Biochemist: The target is the copper chaperone PCu(A)C, with this sequence: MMKRNMKLKSIAVVAVLTIAFTSCSSDSESTTEESDATVETEVASTEVAAEATITVEDAWARTSPMDATVGAAYMNITSSADDALVGASVDTSVAMMTQVHETTTAADGSMGMQEIKSLPLLAGVKTELKPGGYHVMMMKLVKPLVVGETVSITLTFESGSTQIVEVPVLEEAP

The starting design is a 66-residue minibinder: SPNDIEYHVLISVDKDDNVLEVLAASENGEPESLSKKEIEEGIREYREEYGPDASRNIYFILRRKQ

Structural biologist: All structures and outcomes here come from computation, not from laboratory measurement.

Biochemist: What do His8Tyr, Glu21Leu and Pro31Trp do to the binder?

Structural biologist: The calculation strongly disfavors them against the starting design, our reference. Originally, binder Glu21 hydrogen-bonds to target Tyr74 and His135, His8 meets target Asp67 and Thr69, and Pro31 rests on target His101 and Met113. Leucine cannot form glutamate's hydrogen bonds, a plausible cost, but the variant cannot be placed reliably, so its contacts are unknown.

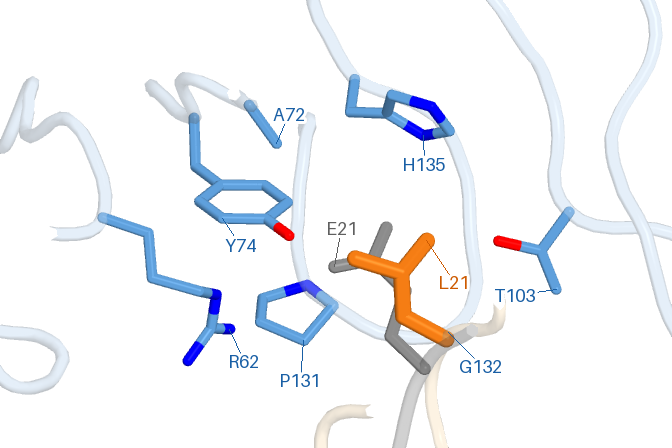
Glu21Leu, with the old side chain gray, the new one orange and target residues, including Tyr74 and His135, blue. Throughout, dashed lines are the polar contacts of just the one model drawn; a bond that most other predictions lack is treated as absent in the text.

Biochemist: How about Leu23Tyr, Glu38Arg and Tyr59Leu?

Structural biologist: That variant is also heavily disfavored. Binder Leu23, on the second strand, lies against target Ala72, Met113, His135 and Met137. Tyrosine trades Ala72 and His135 for target Val70 and Met139, perhaps because its ring fits this largely hydrophobic patch poorly. Binder Leu59 still meets target Pro65 and Ala68, and position 38 makes no lasting contact either way.

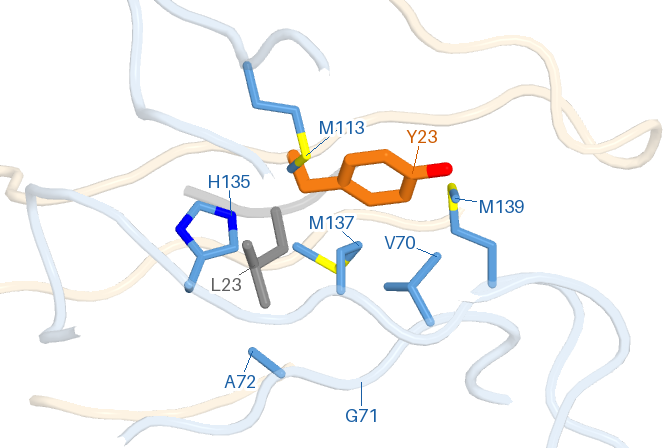
Leu23Tyr among target Val70, Ala72, Met113, His135, Met137 and Met139.

Biochemist: And Glu38Arg with Arg56Met and Phe60Tyr?

Structural biologist: They are disfavored by the calculation. Uncharged methionine loses the salt bridge from binder loop residue Arg56 to target Glu172, while positions 38 and 60 stay out of steady contact. The lost charge pair may contribute, but so may changes within the binder's fold.

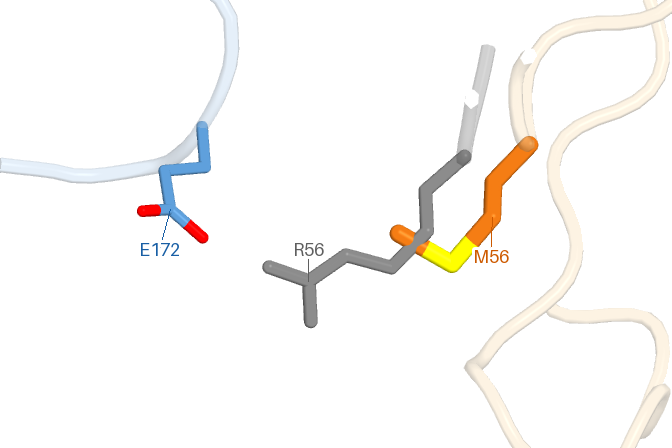
Arg56Met with target Glu172.

Biochemist: What happens with Val19Pro, Ala25Val and Ser33Ile?

Structural biologist: The calculation favors this variant, which becomes the reference. On the binder's second strand, Ala25 contacts target Met139, whereas valine reaches target Val70 as well. Binder Pro19 keeps the contact with target Met111, and Ile33, like serine, only grazes the target. Extra hydrophobic packing could explain the gain, though no substitution is isolated. Binder Arg56 loses its salt bridge here too, so that pair seems dispensable.

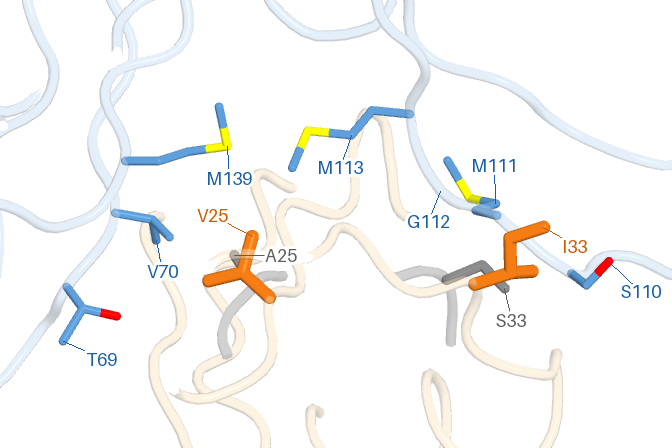
Ala25Val and Ser33Ile with target Val70, Met139 and Ser110 through Met113.

Biochemist: From there, what about Gly29Trp, Ile33His and Leu34Trp?

Structural biologist: The combination is disfavored. Binder loop residue Gly29 hardly reaches the target, while tryptophan spreads across target Thr69, Met97, Met139 and Lys140. Binder His33 meets target Met111 and Gly112, and Trp34 keeps the backbone hydrogen bond to Met111. However, binder Val25 loses both its partners, so the new ring may displace useful packing.

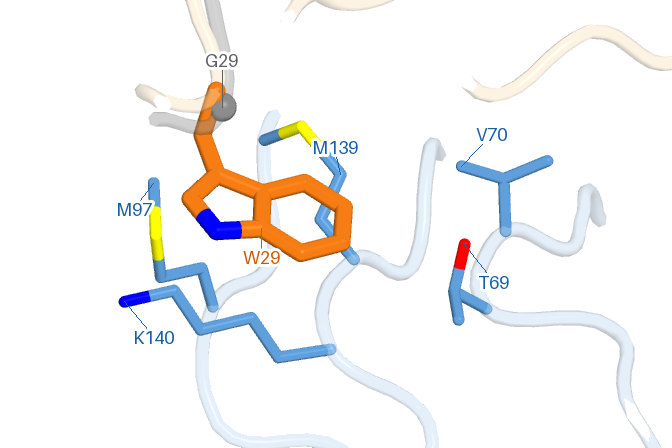
Gly29Trp near target Thr69, Met97, Met139 and Lys140, with the old binder laid onto the new pose.

Biochemist: How do Ser12Tyr, Pro19Met and Lys36Arg fare?

Structural biologist: They are disfavored by a wide margin. Binder Tyr12 goes beyond serine's faint contacts to lean on target Arg62 and hydrogen-bond to target Glu172. Binder Arg36, like lysine, touches target Gly109. But binder Met19 lets go of target Met111, and Glu21 loses a hydrogen bond to the backbone of target Gly132. These losses may outweigh the additions.

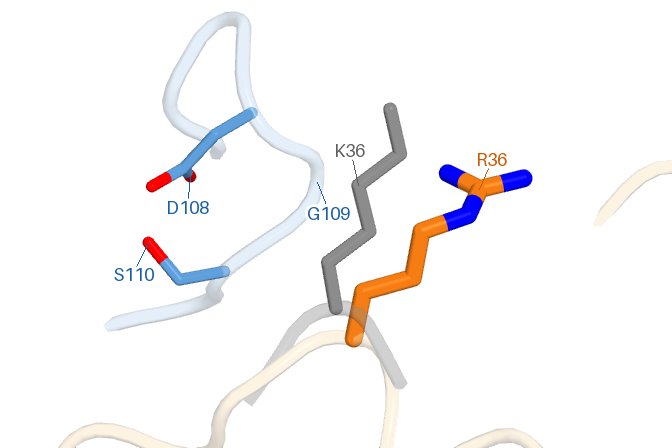
Lys36Arg beside target Asp108, Gly109 and Ser110.

Biochemist: And Ser12Thr, Pro31Val and Glu32Ala?

Structural biologist: This set is favored by the calculation, and all three enter the reference. On the binder's first strand, Thr12 now hydrogen-bonds to target Arg62 and packs against it, plausibly because threonine combines a hydroxyl with a branched shape suited to strands. Binder Val31 preserves proline's contact with target Met113, Ala32 stays peripheral, and Glu21 regains its bond to target His135. The credit belongs to the set.

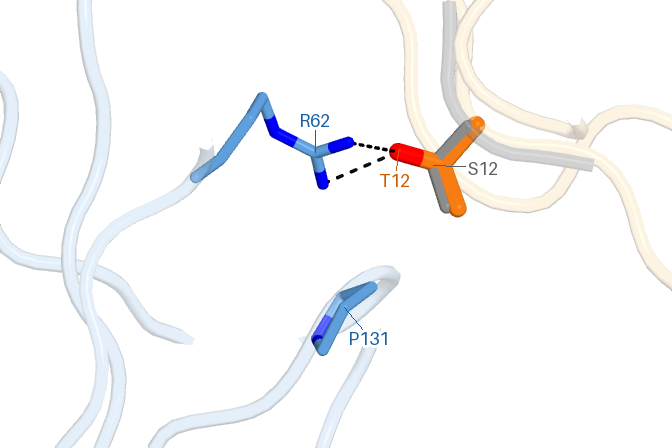
Ser12Thr with target Arg62 and Pro131.

Biochemist: What comes of His8Ser, Leu20Met and Ser55Thr?

Structural biologist: The calculation is essentially indifferent, so the reference stays. Binder Ser8 replaces histidine's packing against target Thr69 with a hydrogen bond, possibly an even exchange. Position 20 still only skims the target, and position 55 has no stable partner.

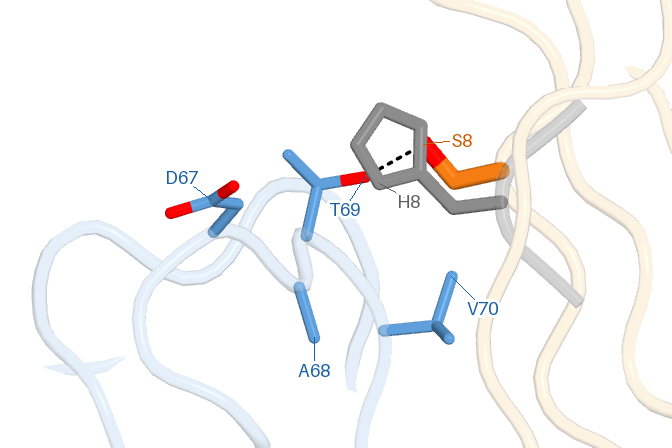
His8Ser beside target Asp67 through Val70.

Biochemist: What about Thr12Glu, Leu20Tyr and Ser35Asn?

Structural biologist: They come out about level and are not carried forward. Binder Glu12 turns the hydrogen bond with target Arg62 into a salt bridge, Tyr20 settles on target Pro131, and Asn35 remains marginal. Meanwhile, binder Asn57 and Glu21 lose their hydrogen bonds to target Arg62 and His135, respectively. Gains and losses may cancel.

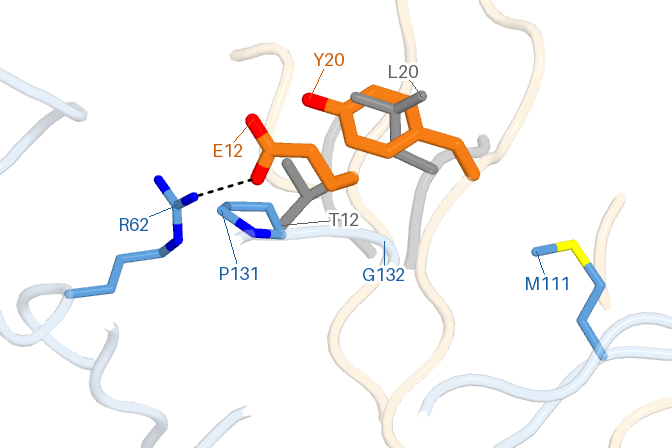
Leu20Tyr and Thr12Glu with target Arg62, Met111, Pro131 and Gly132.

Biochemist: And Leu10Phe, Leu34Lys and Asn57Asp?

Structural biologist: The calculation strongly disfavors them. Binder Phe10 adds target Ala68 to leucine's partners, Pro65 and Val70. Binder Asp57 forms a salt bridge with target Arg62 in place of asparagine's hydrogen bond and packing, and Lys34 retains the backbone bond to target Met111. These contacts do not explain so large a drop.

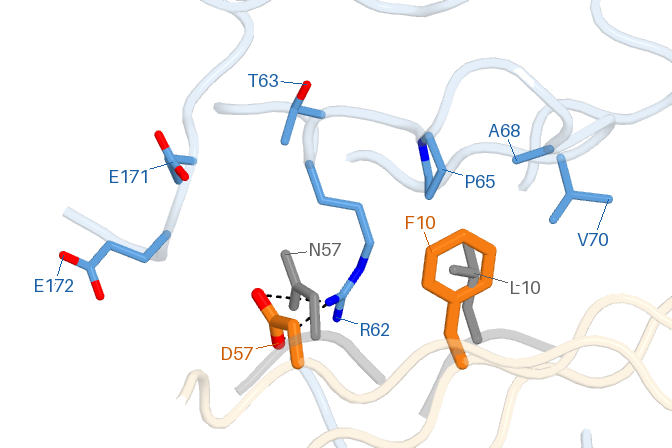
Leu10Phe and Asn57Asp with target Arg62, Pro65, Ala68 and Val70.

Biochemist: How does the binder take Glu21Lys, Glu27Met and Leu34Arg?

Structural biologist: This variant is sharply disfavored. No trustworthy arrangement of the complex emerges, so only the old contacts offer clues. Lysine reverses the charge where binder Glu21 bonds to target Tyr74 and His135, and it cannot accept hydrogen bonds. That is a reasonable suspect, although the other substitutions may contribute.

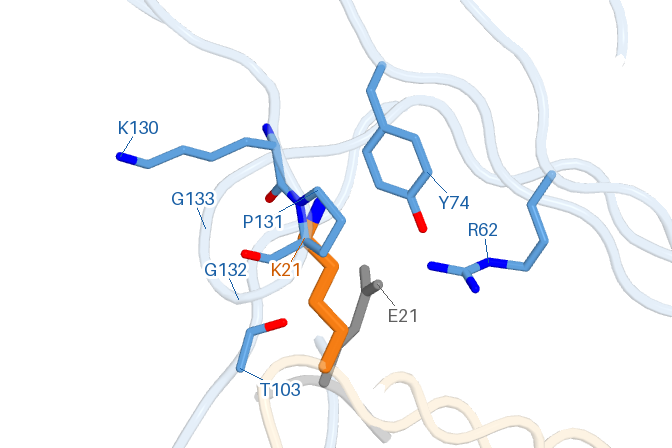
Glu21Lys near target Tyr74, Thr103 and Pro131, with the variant laid onto the reference pose.

Biochemist: What do Gly29Ile, Leu34Gln and Asn57Trp give?

Structural biologist: A result the calculation heavily disfavors. On the binder's fourth strand, Trp57 leaves target Arg62 for Ser64 and Pro65, while binder Thr12 and Glu21 lose their bonds to target Arg62 and His135. Binder Ile29 gains packing with target Met139, and Gln34 keeps the backbone bond. The bulky ring may be unsettling the polar contacts.

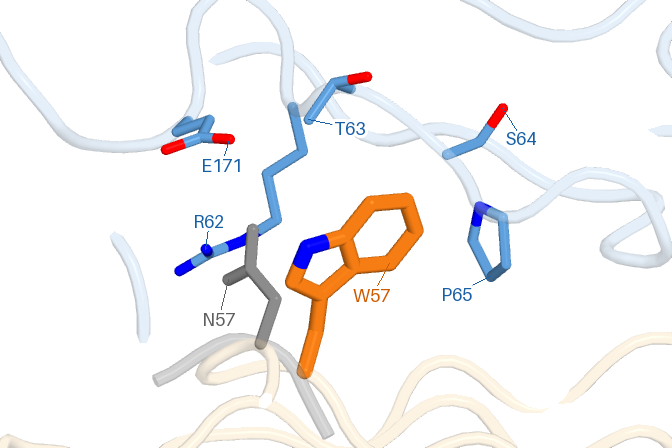
Asn57Trp with target Arg62, Ser64 and Pro65.

Biochemist: And Val13Leu, Leu23Met and Asn57Val?

Structural biologist: They are neither favored nor disfavored, leaving the reference unchanged. Binder Met23 keeps leucine's partners and adds target Ala72, suggesting that a flexible hydrophobic chain fits there. Binder Val57 still lies against target Arg62 without hydrogen-bonding, and Leu13 makes no steady contact. The same bonds from binder Thr12 and Glu21 disappear again, so their loss alone is unlikely to explain the previous result.

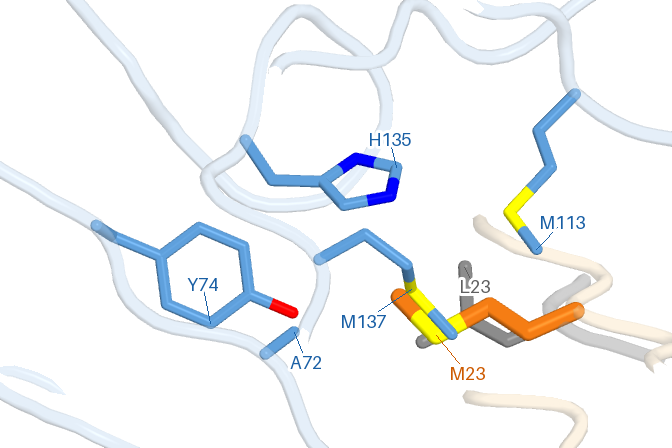
Leu23Met among target Ala72, Tyr74, Met113, His135 and Met137.

Biochemist: What is the effect of Glu21Asp, Ala24Ile and Leu34Gln?

Structural biologist: Together they are strongly disfavored. Binder Asp21 keeps the charge and the bond to target Tyr74, but bonds to target Thr103 and the Gly132 backbone instead of His135. Binder Ile24, like alanine, merely brushes target Met113, and Gln34 holds the backbone bond. Glutamate's reach may matter, or losing Leu34 may cost something these contacts do not show.

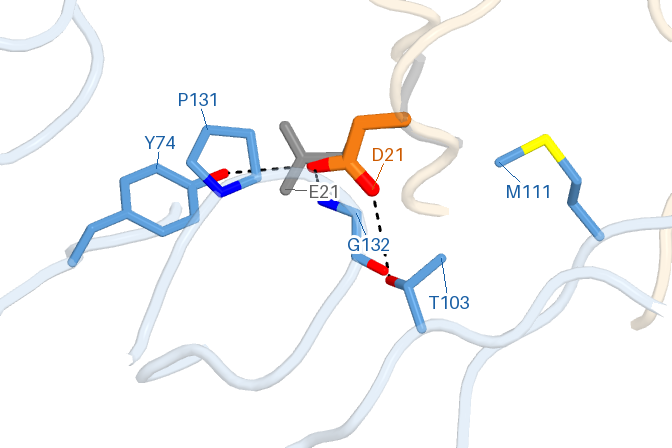
Glu21Asp near target Tyr74, Thr103 and Gly132, with the old binder laid onto the new pose.

Biochemist: How about Glu21Tyr, Asn28Trp and Asn57Lys?

Structural biologist: The calculation disfavors them. Binder Tyr21 gives up the bonds to target Tyr74 and His135 and rests on target Pro131 and Gly132. Binder Lys57 brings a positive charge close to target Arg62, probably causing repulsion, while Trp28 stays at the fringe. The binder also shifts on the target, which makes the causes harder to separate.

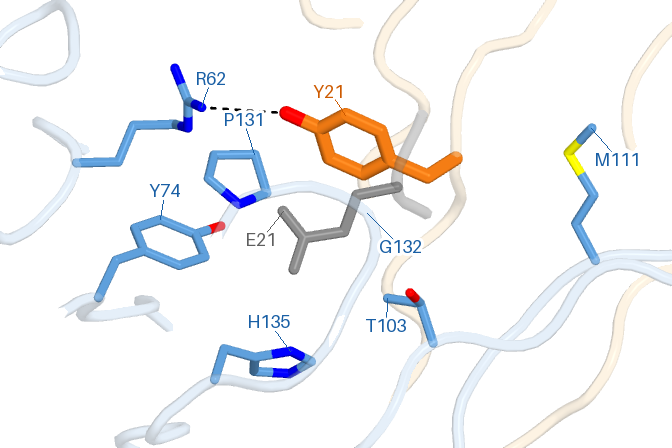
Glu21Tyr with target Tyr74, Pro131, Gly132 and His135.

Biochemist: And Glu27Arg, Leu34Phe and Arg56Tyr?

Structural biologist: That set is greatly disfavored. Binder Arg27 gains a backbone hydrogen bond to target Lys140, Phe34 keeps its bond to target Met111, and Tyr56 loses only a glancing contact with target Glu172. Binder Val25 slips off target Val70, but these changes seem small for the outcome. Leu34 may help support the binder's own structure.

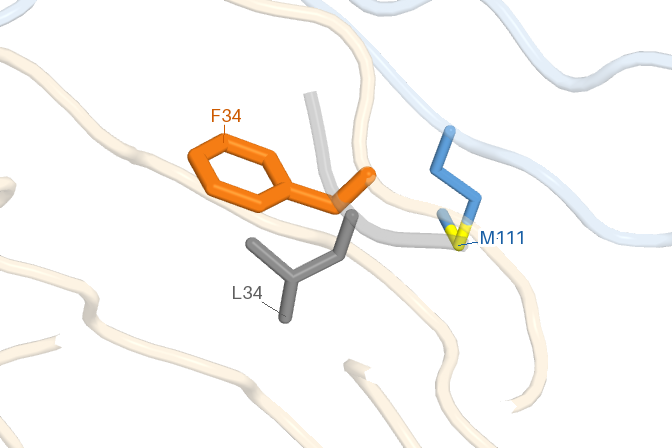
Leu34Phe with target Met111.

Biochemist: Which design is best overall?

Structural biologist: The one carrying Ser12Thr, Val19Pro, Ala25Val, Pro31Val, Glu32Ala and Ser33Ile. The calculation favors it over the start, and its interface is confidently predicted.

Its sequence is: SPNDIEYHVLITVDKDDNPLEVLAVSENGEVAILSKKEIEEGIREYREEYGPDASRNIYFILRRKQ

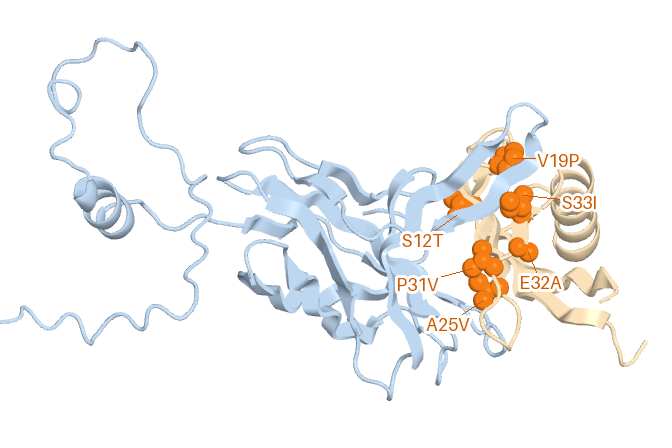
The final complex, with the target pale blue, the binder pale orange and side chains that differ from the start as orange spheres.

Biochemist: So what does this target want from a binder?

Structural biologist: The predictions favor modestly sized hydrophobic side chains over its methionine-rich face. Binder Leu23, with methionine apparently tolerated, covers target Met113, His135 and Met137, flanked by binder Val25 and Val31. Binder Pro19, Val22 and Ile39 gather around target Met111, while binder Leu10 and Tyr59 cover target Pro65.

For polar contacts, they favor glutamate at binder position 21, facing target Tyr74 and His135, and compact neutral residues such as binder Thr12 and Asn57 beside target Arg62. Variants adding a salt bridge to that arginine bring no gain. They also favor keeping binder Leu34, whose backbone pairs with target Met111: every variant replacing it is disfavored, even when that bond survives.

Because the substitutions come in groups, these preferences remain inferences. They argue against replacing binder Glu21 or Leu34, putting large aromatics at positions 12, 23, 29 or 57, and placing either charge at 57.